# Reshaping a nanobody against a GNAT family acetyltransferase

The target is a GNAT family acetyltransferase from Paucilactobacillus hokkaidonensis.

Target sequence: MEIRKVNLKTDLSDISLVYAKSWKHAYARIIPAQYLNELVGDKWISILSKSDREMLVLDNEGQSVGVVTFGVARDSEYSSEGELMSIYLLPEYIHKGYGTKLLKKAEIRLVELGYATIYLWVLAANNSGRNFYKQQGFHVAGNQREIEIGGSNLTEIRYIKNL

Starting nanobody, numbered sequentially rather than by an antibody scheme: QVQLQESGGGLVQTGGSLRLSCKASGRTSGIYAMAWSRQAPGKQREFVASISLIFDILYYSGSVKGRFTVSRDNAKETVYLQMNDLKPEDSAVYYCAANDRPSYTDNTKYYQYWGRGTQVTVSS

The predicted pose of the binder on its target:
């Protein structure tokens, strides 16, 4: 197992599958099942190929089984902060400390890029994700927003961490 | 290389409804997000609503949530803004915007392509 920079020529199919399987597993009780059941494994490939962000992958013998995505804030209001956009692992790799390792590597890189503060958005109903970020030193920033997925209105909460 | 054309604006009474359309043409296969914004005279352009075309994730500003609905017709490469229960403060030029990145955001600088706009006037 090693954590390395993404290879955009070879990793995108594996990473897209990590996203699809992780959404289906992590959001099974949050996002409507009909929406999740329609997520195909290659749905993220075209998006990821436009790499306006940094990605680190968890490599298991040539297979990318986890990913962390981060970079310049996408929200204009927080443009002085770095954004942690996602951390996902294939379901069989969760609860083994790999999420913590991916996050720590991303934080080191964000410090190298010059950020003193980073933020993320997490679904309010995603208790597992919120607990993970709290354990990693993030705290609730007080901002929230509502989005609609699969016909359901969902709340996202902004978490922030000083590096 | 992407052109956006809004239509459906006009004059309507308070409490009325309008439906705006935004037709995309040109090299549209790489467009992953579309949004509506509006600008009243003397005010800054403000976000109204957005849709991720890949994931069908929608985001509405607080001032229009519950009254406005975004929908799309992929066959016609068209996004719609259904505006109900219109108020005088909704009077503005409404702009369609698009981006080749699949993120929903209220940041108008995020969107690369913009239409010319369509006027909506709500009389009391």
């Amino acid at each position: 197992m090693e954590i390395r920079k993404v290879n955009l020529k070879t990793d995108l199919s594996d990473i897209s599958l990590v996203y699809a399987k992780s959404w289906k597993h992590a959001y099974a009780r949050i996002i409507p099942a009909q929406y999740l059941n329609e997520l195909v494994g290659d749905k993220w490939i075209s998006i990821l190929s436009k790499s306006d962000r940094e990605m680190l992958v968890l490599d298991n013998e040539g297979q990318s089984v986890g990913v962390v995505t981060f970079g310049v804030a996408r929200d204009s209001e927080y443009s002085s902060e770095g954004e942690l956009m996602s951390i996902y692992l294939l379901p069989e790799y969760i609860h083994k400390g790999y999420g913590t390792k991916l996050l720590k590597k991303a934080e080191i890189r964000l410090v190298e890029l010059g950020y003193a503060t980073i933020y993320l958005w997490v679904l309010a109903a995603n208790n597992s994700g919120r607990n993970f970020y709290k354990q990693q030193g993030f705290h609730v920033a007080g901002n929230q927003r509502e989005i609609e997925i699969g016909g359901s209105n969902l709340t996202e909460i902004r978490y922030i961490k000083n590096l | 290389q992407v052109q956006l054309q809004e239509s459906g604006g006009g004059l309507v009474q308070t409490g009325g409804s309008l439906r705006l359309s935004c037709k995309a043409s040109g090299r549209t296969s790489g467009i992953y997000a579309m949004a509506w914004s509006r600008q009243a005279p003397g005010k800054q352009r403000e976000f109204v609503a957005s849709i991720s075309l890949i994931f069908d994730i929608l985001y509405y500003s607080g001032s229009v949530k519950g009254r406005f609905t975004v929908s799309r017709d992929n066959a016609k490469e068209t996004v719609y803004l259904q505006m109900n229960d219109l108020k005088p403060e909704d009077s503005a030029v409404y702009y369609c915007a698009a981006n080749d990145r699949p993120s929903y955001t209220d940041n108008t600088k995020y969107y690369q392509y913009w239409g010319r706009g369509t006027q909506v006037t709500v009389s009391s």

All structures and outcomes here are computed predictions that no measurement has confirmed.

## L58P

The binder's Leu58, in CDR2, rests against the target's Glu148, and their backbones share a hydrogen bond. Does proline here undermine what the starting design already does well?

Result: Yes, it severely undermines predicted binding. The variant finds no reliable position on the target. Proline lacks an amide hydrogen and restricts the backbone, so it probably disrupts the pairing with the target's strand. The starting design remains the running best.

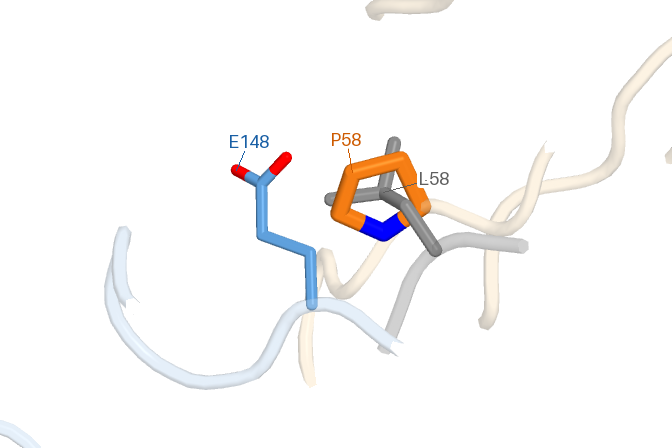
L58P is laid onto the earlier design's pose beside target Glu148, with the old side chain gray, the new one orange and the target blue. These views use one predicted model apiece and draw its polar contacts as dashes; some don't hold up in repeat predictions, and the text doesn't count them.

## Y32N

In the binder's CDR1, Tyr32 lies against Ser46 and Lys50 of a target helix. Is the interaction likely to be reinforced by a smaller asparagine?

Result: No, it is likely left as is. Asn32 only grazes target Lys50, while binder Asp106 gains hydrogen bonding to target Ser76 and binder Tyr110 meets target Arg74. Those gains may offset the loss of the ring. The change is not kept.

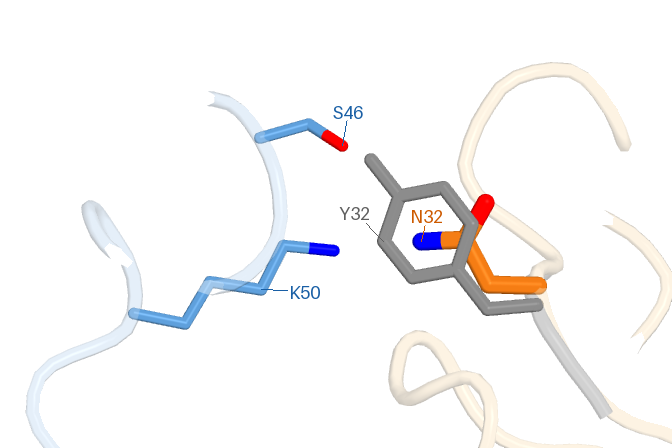
Y32N is shown with target Ser46 and Lys50.

## I57Y

The binder's Ile57, in CDR2, makes hydrophobic contact with the target's Ile147 and Ile149. What is the expected binding outcome of putting tyrosine there?

Result: Probably much diminished binding. No dependable arrangement of the complex emerges. A long ring with a polar tip may fit poorly where a compact aliphatic side chain meets the strand. Ile57 stays.

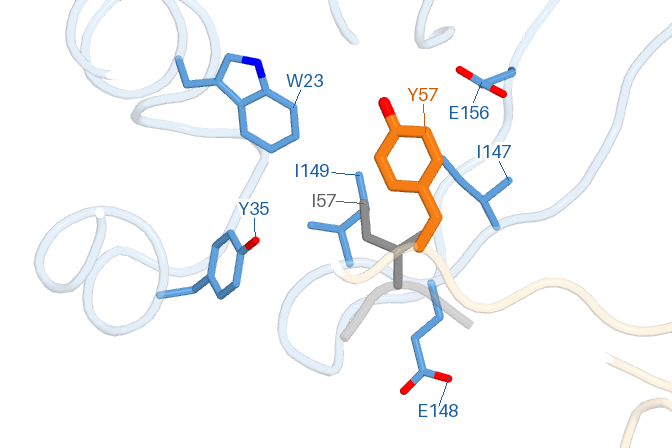
I57Y appears among target residues including Trp23, Ile147 and Ile149.

## F55L

The binder's Phe55, also in CDR2, nestles against target Lys43, Trp44 and Ile47, and its backbone hydrogen-bonds to target Tyr35. Can the F55L variant out-bind the running best?

Result: Yes, it is predicted to. Leu55 keeps all those contacts. Elsewhere, binder Ile54 stops leaning on target Lys43, and binder Tyr104 loses both its contact with target Ile147 and its hydrogen bond to target Glu156. The contacts therefore do not explain the gain, though leucine may fit this hydrophobic patch more comfortably than a rigid ring. The F55L variant becomes the running best.

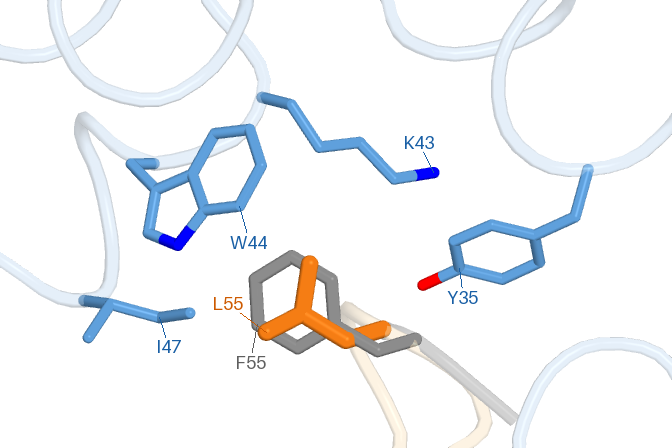
F55L is shown with target Tyr35, Lys43, Trp44 and Ile47.

## D100Q

In CDR3, the backbone of binder Asp100 hydrogen-bonds to target Lys50. Does a neutral glutamine undermine what the running best already does well?

Result: Yes, it undermines modelled binding. Gln100 merely brushes target Lys50, and the hydrogen bond is gone, although binder Tyr110 gains contact with target Arg74. Aspartate may help through the shape it gives the loop or through attraction to the lysine. Asp100 stays.

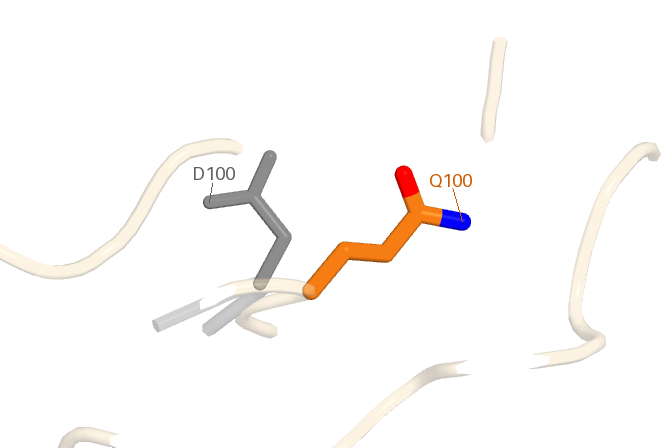
D100Q is shown with no target residue close enough to be drawn.

## L55Y and S103R

Binder Leu55 sits against target Lys43, Trp44 and Ile47, while binder Ser103, in CDR3, just reaches target Asp52, Arg53 and Arg74. Is the interaction likely to be reinforced by tyrosine at 55 together with arginine at 103?

Result: No, it is likely undermined, and badly. The binder cannot be placed with any certainty. Tyrosine may crowd the hydrophobic patch, and the new arginine may be repelled by the target's arginines, but their effects cannot be separated. Neither change is kept.

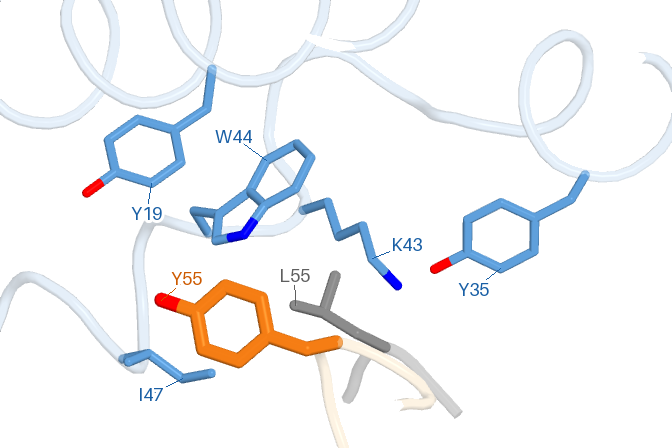
L55Y appears with target Tyr19, Tyr35, Lys43, Trp44 and Ile47.

## L55F and T105D

Binder Leu55 occupies that same helical patch, and binder Thr105, in CDR3, hydrogen-bonds to the backbone of target Arg74. What is the expected binding outcome of restoring phenylalanine at 55 while placing aspartate at 105?

Result: Probably greatly diminished binding. Phe55 retains target Trp44 and the backbone bond to Tyr35, but loses Lys43 and Ile47. Asp105 lies against target Arg74 and Asp75 and hydrogen-bonds to the Ser76 backbone, while binder Tyr59 picks up target Ile147. Phenylalanine has already fared worse than leucine, and setting an acid beside target Asp75 may add to the cost. Both changes are dropped.

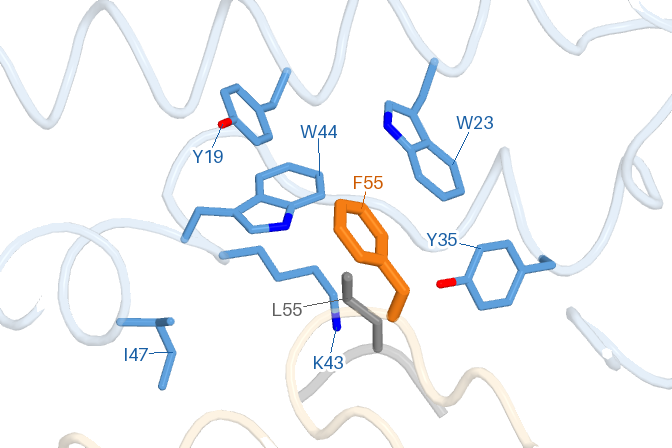
L55F is shown among target residues including Tyr35, Lys43, Trp44 and Ile47.

## L55S and D56E

Binder Leu55 covers target Lys43, Trp44 and Ile47, whereas its neighbour Asp56 has only a glancing contact with target Glu148. Can a variant with serine at 55 and glutamate at 56 out-bind the running best?

Result: No, it is predicted to fall far short. It has no well-defined binding position. Small, polar serine probably gives up hydrophobic contact, and the longer glutamate might bring its charge closer to target Glu148. Either could be responsible, and neither is carried forward.

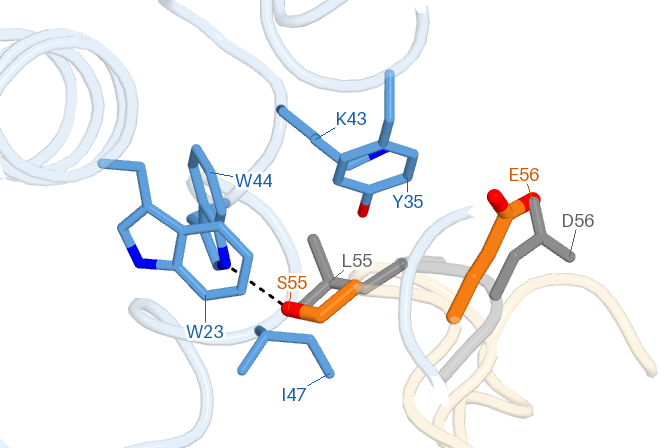
L55S and D56E appear with target Trp23, Tyr35, Lys43, Trp44 and Ile47.

## I54M and Y110K

Binder Ile54, in CDR2, touches target Ile47 and hydrogen-bonds through its backbone to target Lys43. Binder Tyr110, in CDR3, skims target Ala73 and Arg74. Does pairing methionine at 54 with lysine at 110 undermine what the running best does well?

Result: Yes, it undermines expected binding. Met54 keeps the same contacts, Lys110 lightly meets target Val72 and Ala73, and binder Tyr59 gains target Ile147. Nothing here clearly explains the decline, though methionine's flexibility or a positive charge near target Arg74 could contribute. The running best stands.

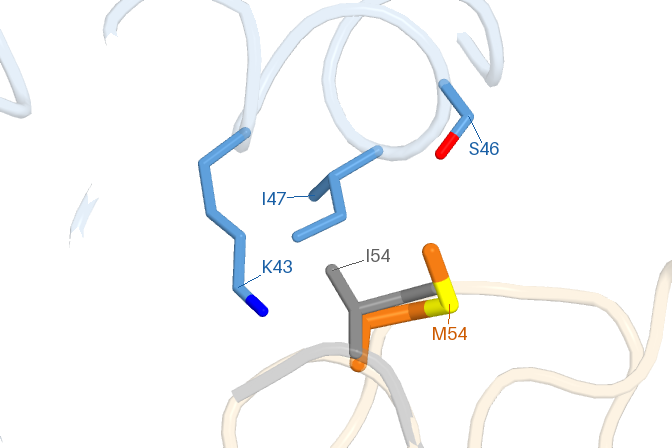
I54M is shown with target Lys43, Ser46 and Ile47.

## Y59K

The binder's Tyr59, in CDR2, lies against the target's Arg145. Is the interaction likely to be reinforced by lysine at this position?

Result: No, it is likely undermined. Lys59 puts a positive charge close to that arginine, so repulsion plausibly replaces a favorable aromatic contact. Binder Lys65 also stops resting on target Glu146, and binder Thr105 loses its bond to the target's Arg74 backbone. Binder Asp106 is no longer near the like-charged target Asp75, but any relief appears insufficient. Tyr59 stays.

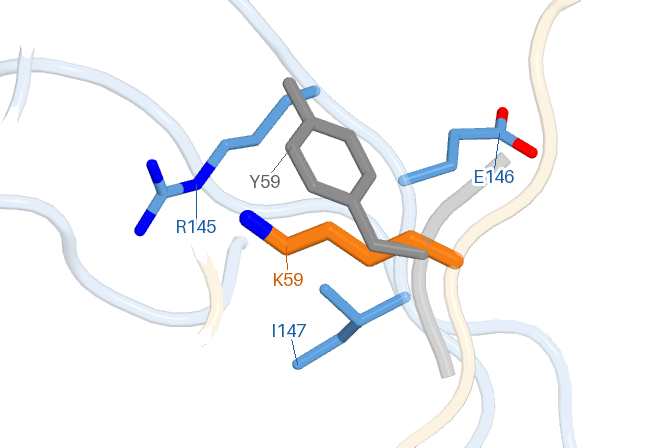
Y59K appears with target Arg145, Glu146 and Ile147.

## R101K

The binder's Arg101, in CDR3, leans on Asp52 in a target loop. Can the R101K variant, with the same charge on a shorter side chain, out-bind the running best?

Result: No, the prediction is a tie. Lys101 hardly reaches target Asp52, which suggests that close contact there contributes little in this design. Arg101 is retained.

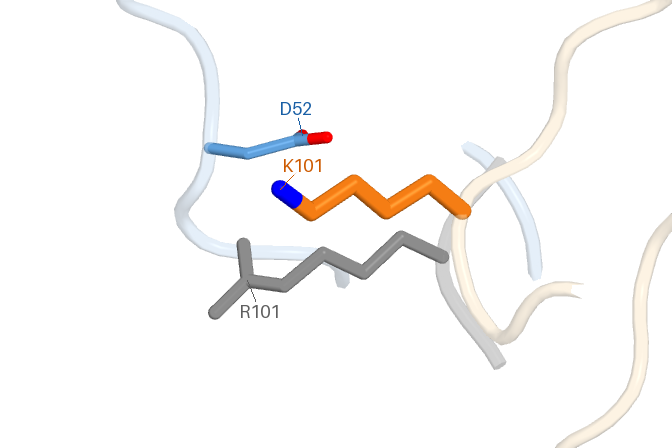
R101K is shown with target Asp52.

## P102Y

Next along CDR3, binder Pro102 sits against target Ile47 and Lys50. Can a variant with tyrosine here out-bind the running best?

Result: No, it ties in computed binding. Tyr102 instead hydrogen-bonds to target Asp52 and lies against target Arg74. Binder Arg101 gains a salt bridge to target Asp52, while binder Ile54 and Tyr59 meet target Lys43 and Ile147, respectively. These additions may only balance the loss of proline's contacts and rigidity. Pro102 stays.

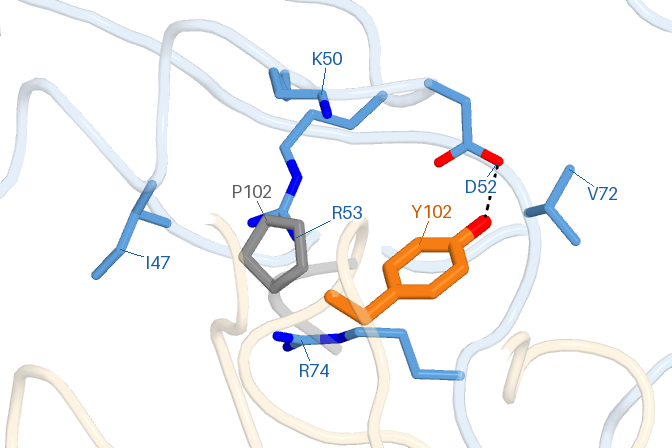
P102Y appears among target residues including Ile47, Lys50, Asp52 and Arg74.

## Y104K

In the running best, Tyr104 of the binder's CDR3 makes only faint contact with target Arg74. Does replacing it with lysine undermine what the design already does well?

Result: Yes, it sharply undermines predicted binding. The variant has no convincing placement on the target. So light a contact does not account for so large a loss. The ring may support the loop's shape, or lysine may be unwelcome near target Arg74 and Arg145. Tyr104 stays.

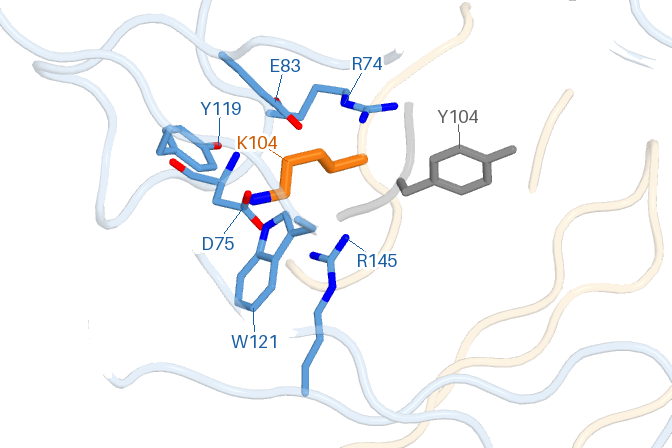
Y104K is laid onto the earlier design's pose, among target residues including Arg74, Asp75 and Arg145.

## R101Y

Binder Arg101 still rests against target Asp52. Is the interaction likely to be reinforced by trading its charge for a tyrosine ring?

Result: No, it is likely left as is. Tyr101 lies against the same aspartate. Together with the lysine variant, this suggests that neither arginine's shape nor its charge is essential here. The change is not adopted.

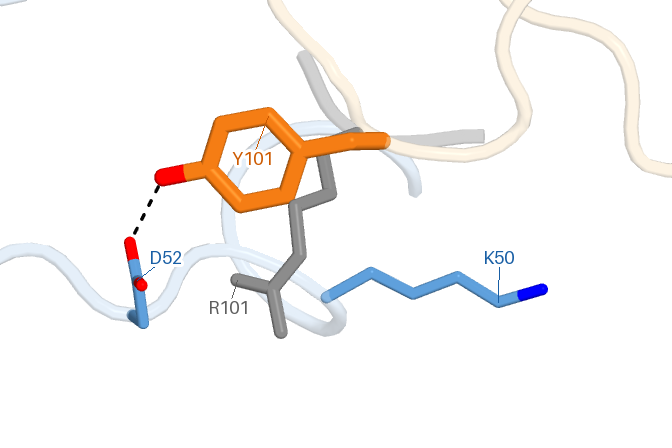
R101Y is shown with target Lys50 and Asp52.

## L58I and S103D

Binder Leu58 touches target Glu148 and pairs with its backbone, while binder Ser103 sits at the fringe of target Asp52, Arg53 and Arg74. What is the expected binding outcome of isoleucine at 58 combined with aspartate at 103?

Result: Probably improved binding. Ile58 preserves the contact and the backbone pairing, and Asp103 forms a salt bridge with target Arg53. Binder Ile57 now reaches target Trp23, binder Tyr59 meets target Ile147, and the binder's framework Tyr60 hydrogen-bonds to target Glu148.

The salt bridge is an appealing explanation, but isoleucine favors strand conformations and may settle its neighbours too. Neither change is tested alone, so the credit belongs to the pair. Both join F55L in the running best.

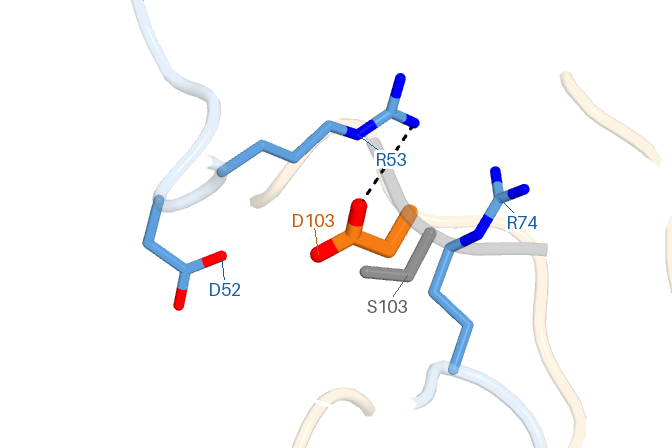
S103D appears with target Asp52, Arg53 and Arg74.

## L55I and R101N

Binder Leu55 still contacts target Lys43, Trp44 and Ile47. Binder Arg101 now forms a salt bridge with target Asp52 and a hydrogen bond to the target's Lys50 backbone. Can a variant with isoleucine at 55 and asparagine at 101 out-bind the running best?

Result: No, it is expected to tie. Ile55 reproduces leucine's contacts, whereas Asn101 only grazes target Asp52. Binder Tyr32 gains contact with target Ile47 and a bond to the target's Ser46 backbone, and binder Asp103 bonds to the target's Asp52 backbone. Binder Asp106, however, loses its hydrogen bonding to target Ser76. Gains and losses may cancel, and neither change is kept.

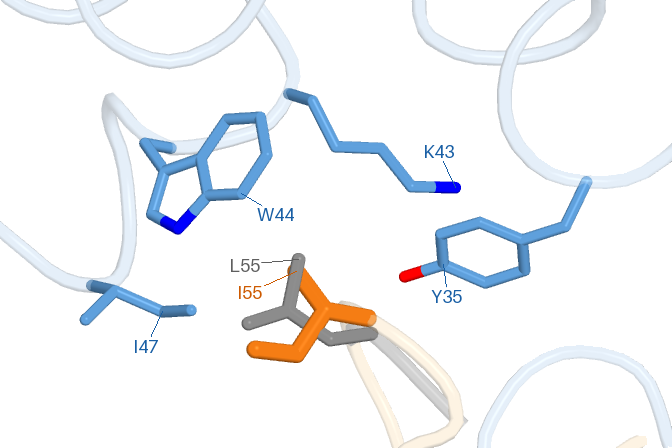
L55I is shown with target Tyr35, Lys43, Trp44 and Ile47.

## I54V and K109G

Binder Ile54 touches target Ile47 and bonds through its backbone to target Lys43, while binder Lys109, in CDR3, has no lasting contact with the target. Does valine at 54 with glycine at 109 undermine what the running best does well?

Result: No, it keeps pace in predicted binding. Val54 maintains the same contacts, Gly109 likewise finds no steady partner, and binder Asp103 gains a hydrogen bond to the target's Asp52 backbone. A smaller branched side chain seems sufficient at 54, but the running best is unchanged.

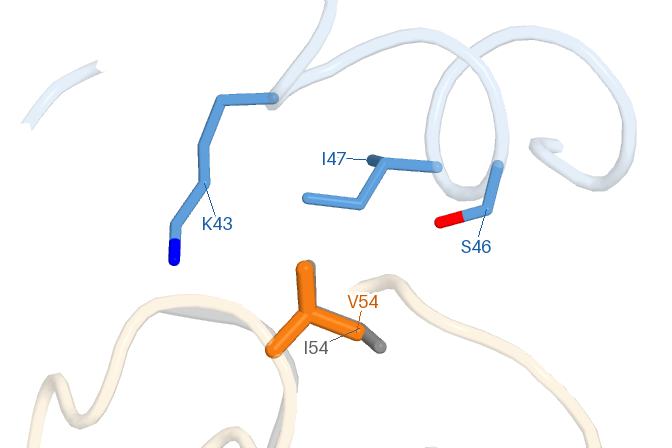
I54V appears with target Lys43, Ser46 and Ile47.

## What this target wants from a binder

The best design overall carries F55L, L58I and S103D. It is predicted to bind far better than the starting nanobody, and its interface is modelled with confidence.

Final sequence: QVQLQESGGGLVQTGGSLRLSCKASGRTSGIYAMAWSRQAPGKQREFVASISLILDIIYYSGSVKGRFTVSRDNAKETVYLQMNDLKPEDSAVYYCAANDRPDYTDNTKYYQYWGRGTQVTVSS

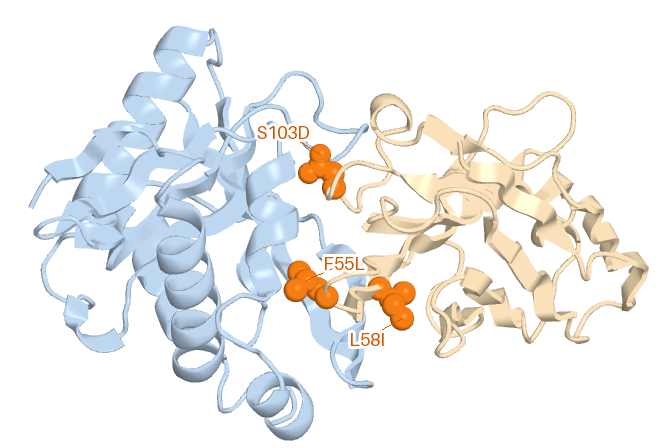
The whole final complex shows the target in pale blue and the binder in pale orange, with the side chains changed by F55L, L58I and S103D as orange spheres.

The predictions favor an aliphatic core in the binder's CDR2. Leucine at 55 suits the target's Lys43, Trp44 and Ile47, and is the only improvement traced to a single change. Isoleucine appears acceptable there, as does either isoleucine or valine at 54. Along the target's strand from Arg145 to Ile149, the favored binder has isoleucine at 57, a residue at 58 that permits backbone pairing, and an aromatic Tyr59. Its framework Tyr60 and Lys65 add polar contacts to target Glu148 and Glu146.

In the binder's CDR3, the predictions favor keeping Asp100 and Tyr104 and, at least alongside Ile58, an aspartate at 103 facing target Arg53. Binder positions 32, 101 and 102 tolerate the substitutions tried, so additional contacts alone need not mean stronger predicted binding.

They disfavor proline at binder position 58, tyrosine at 57, and lysine at 59 or 104, near the target's arginines. Tyrosine or serine at 55, methionine at 54, glutamate at 56, arginine at 103, aspartate at 105 and lysine at 110 also warrant caution, although each fares poorly as part of a pair and is never tested alone.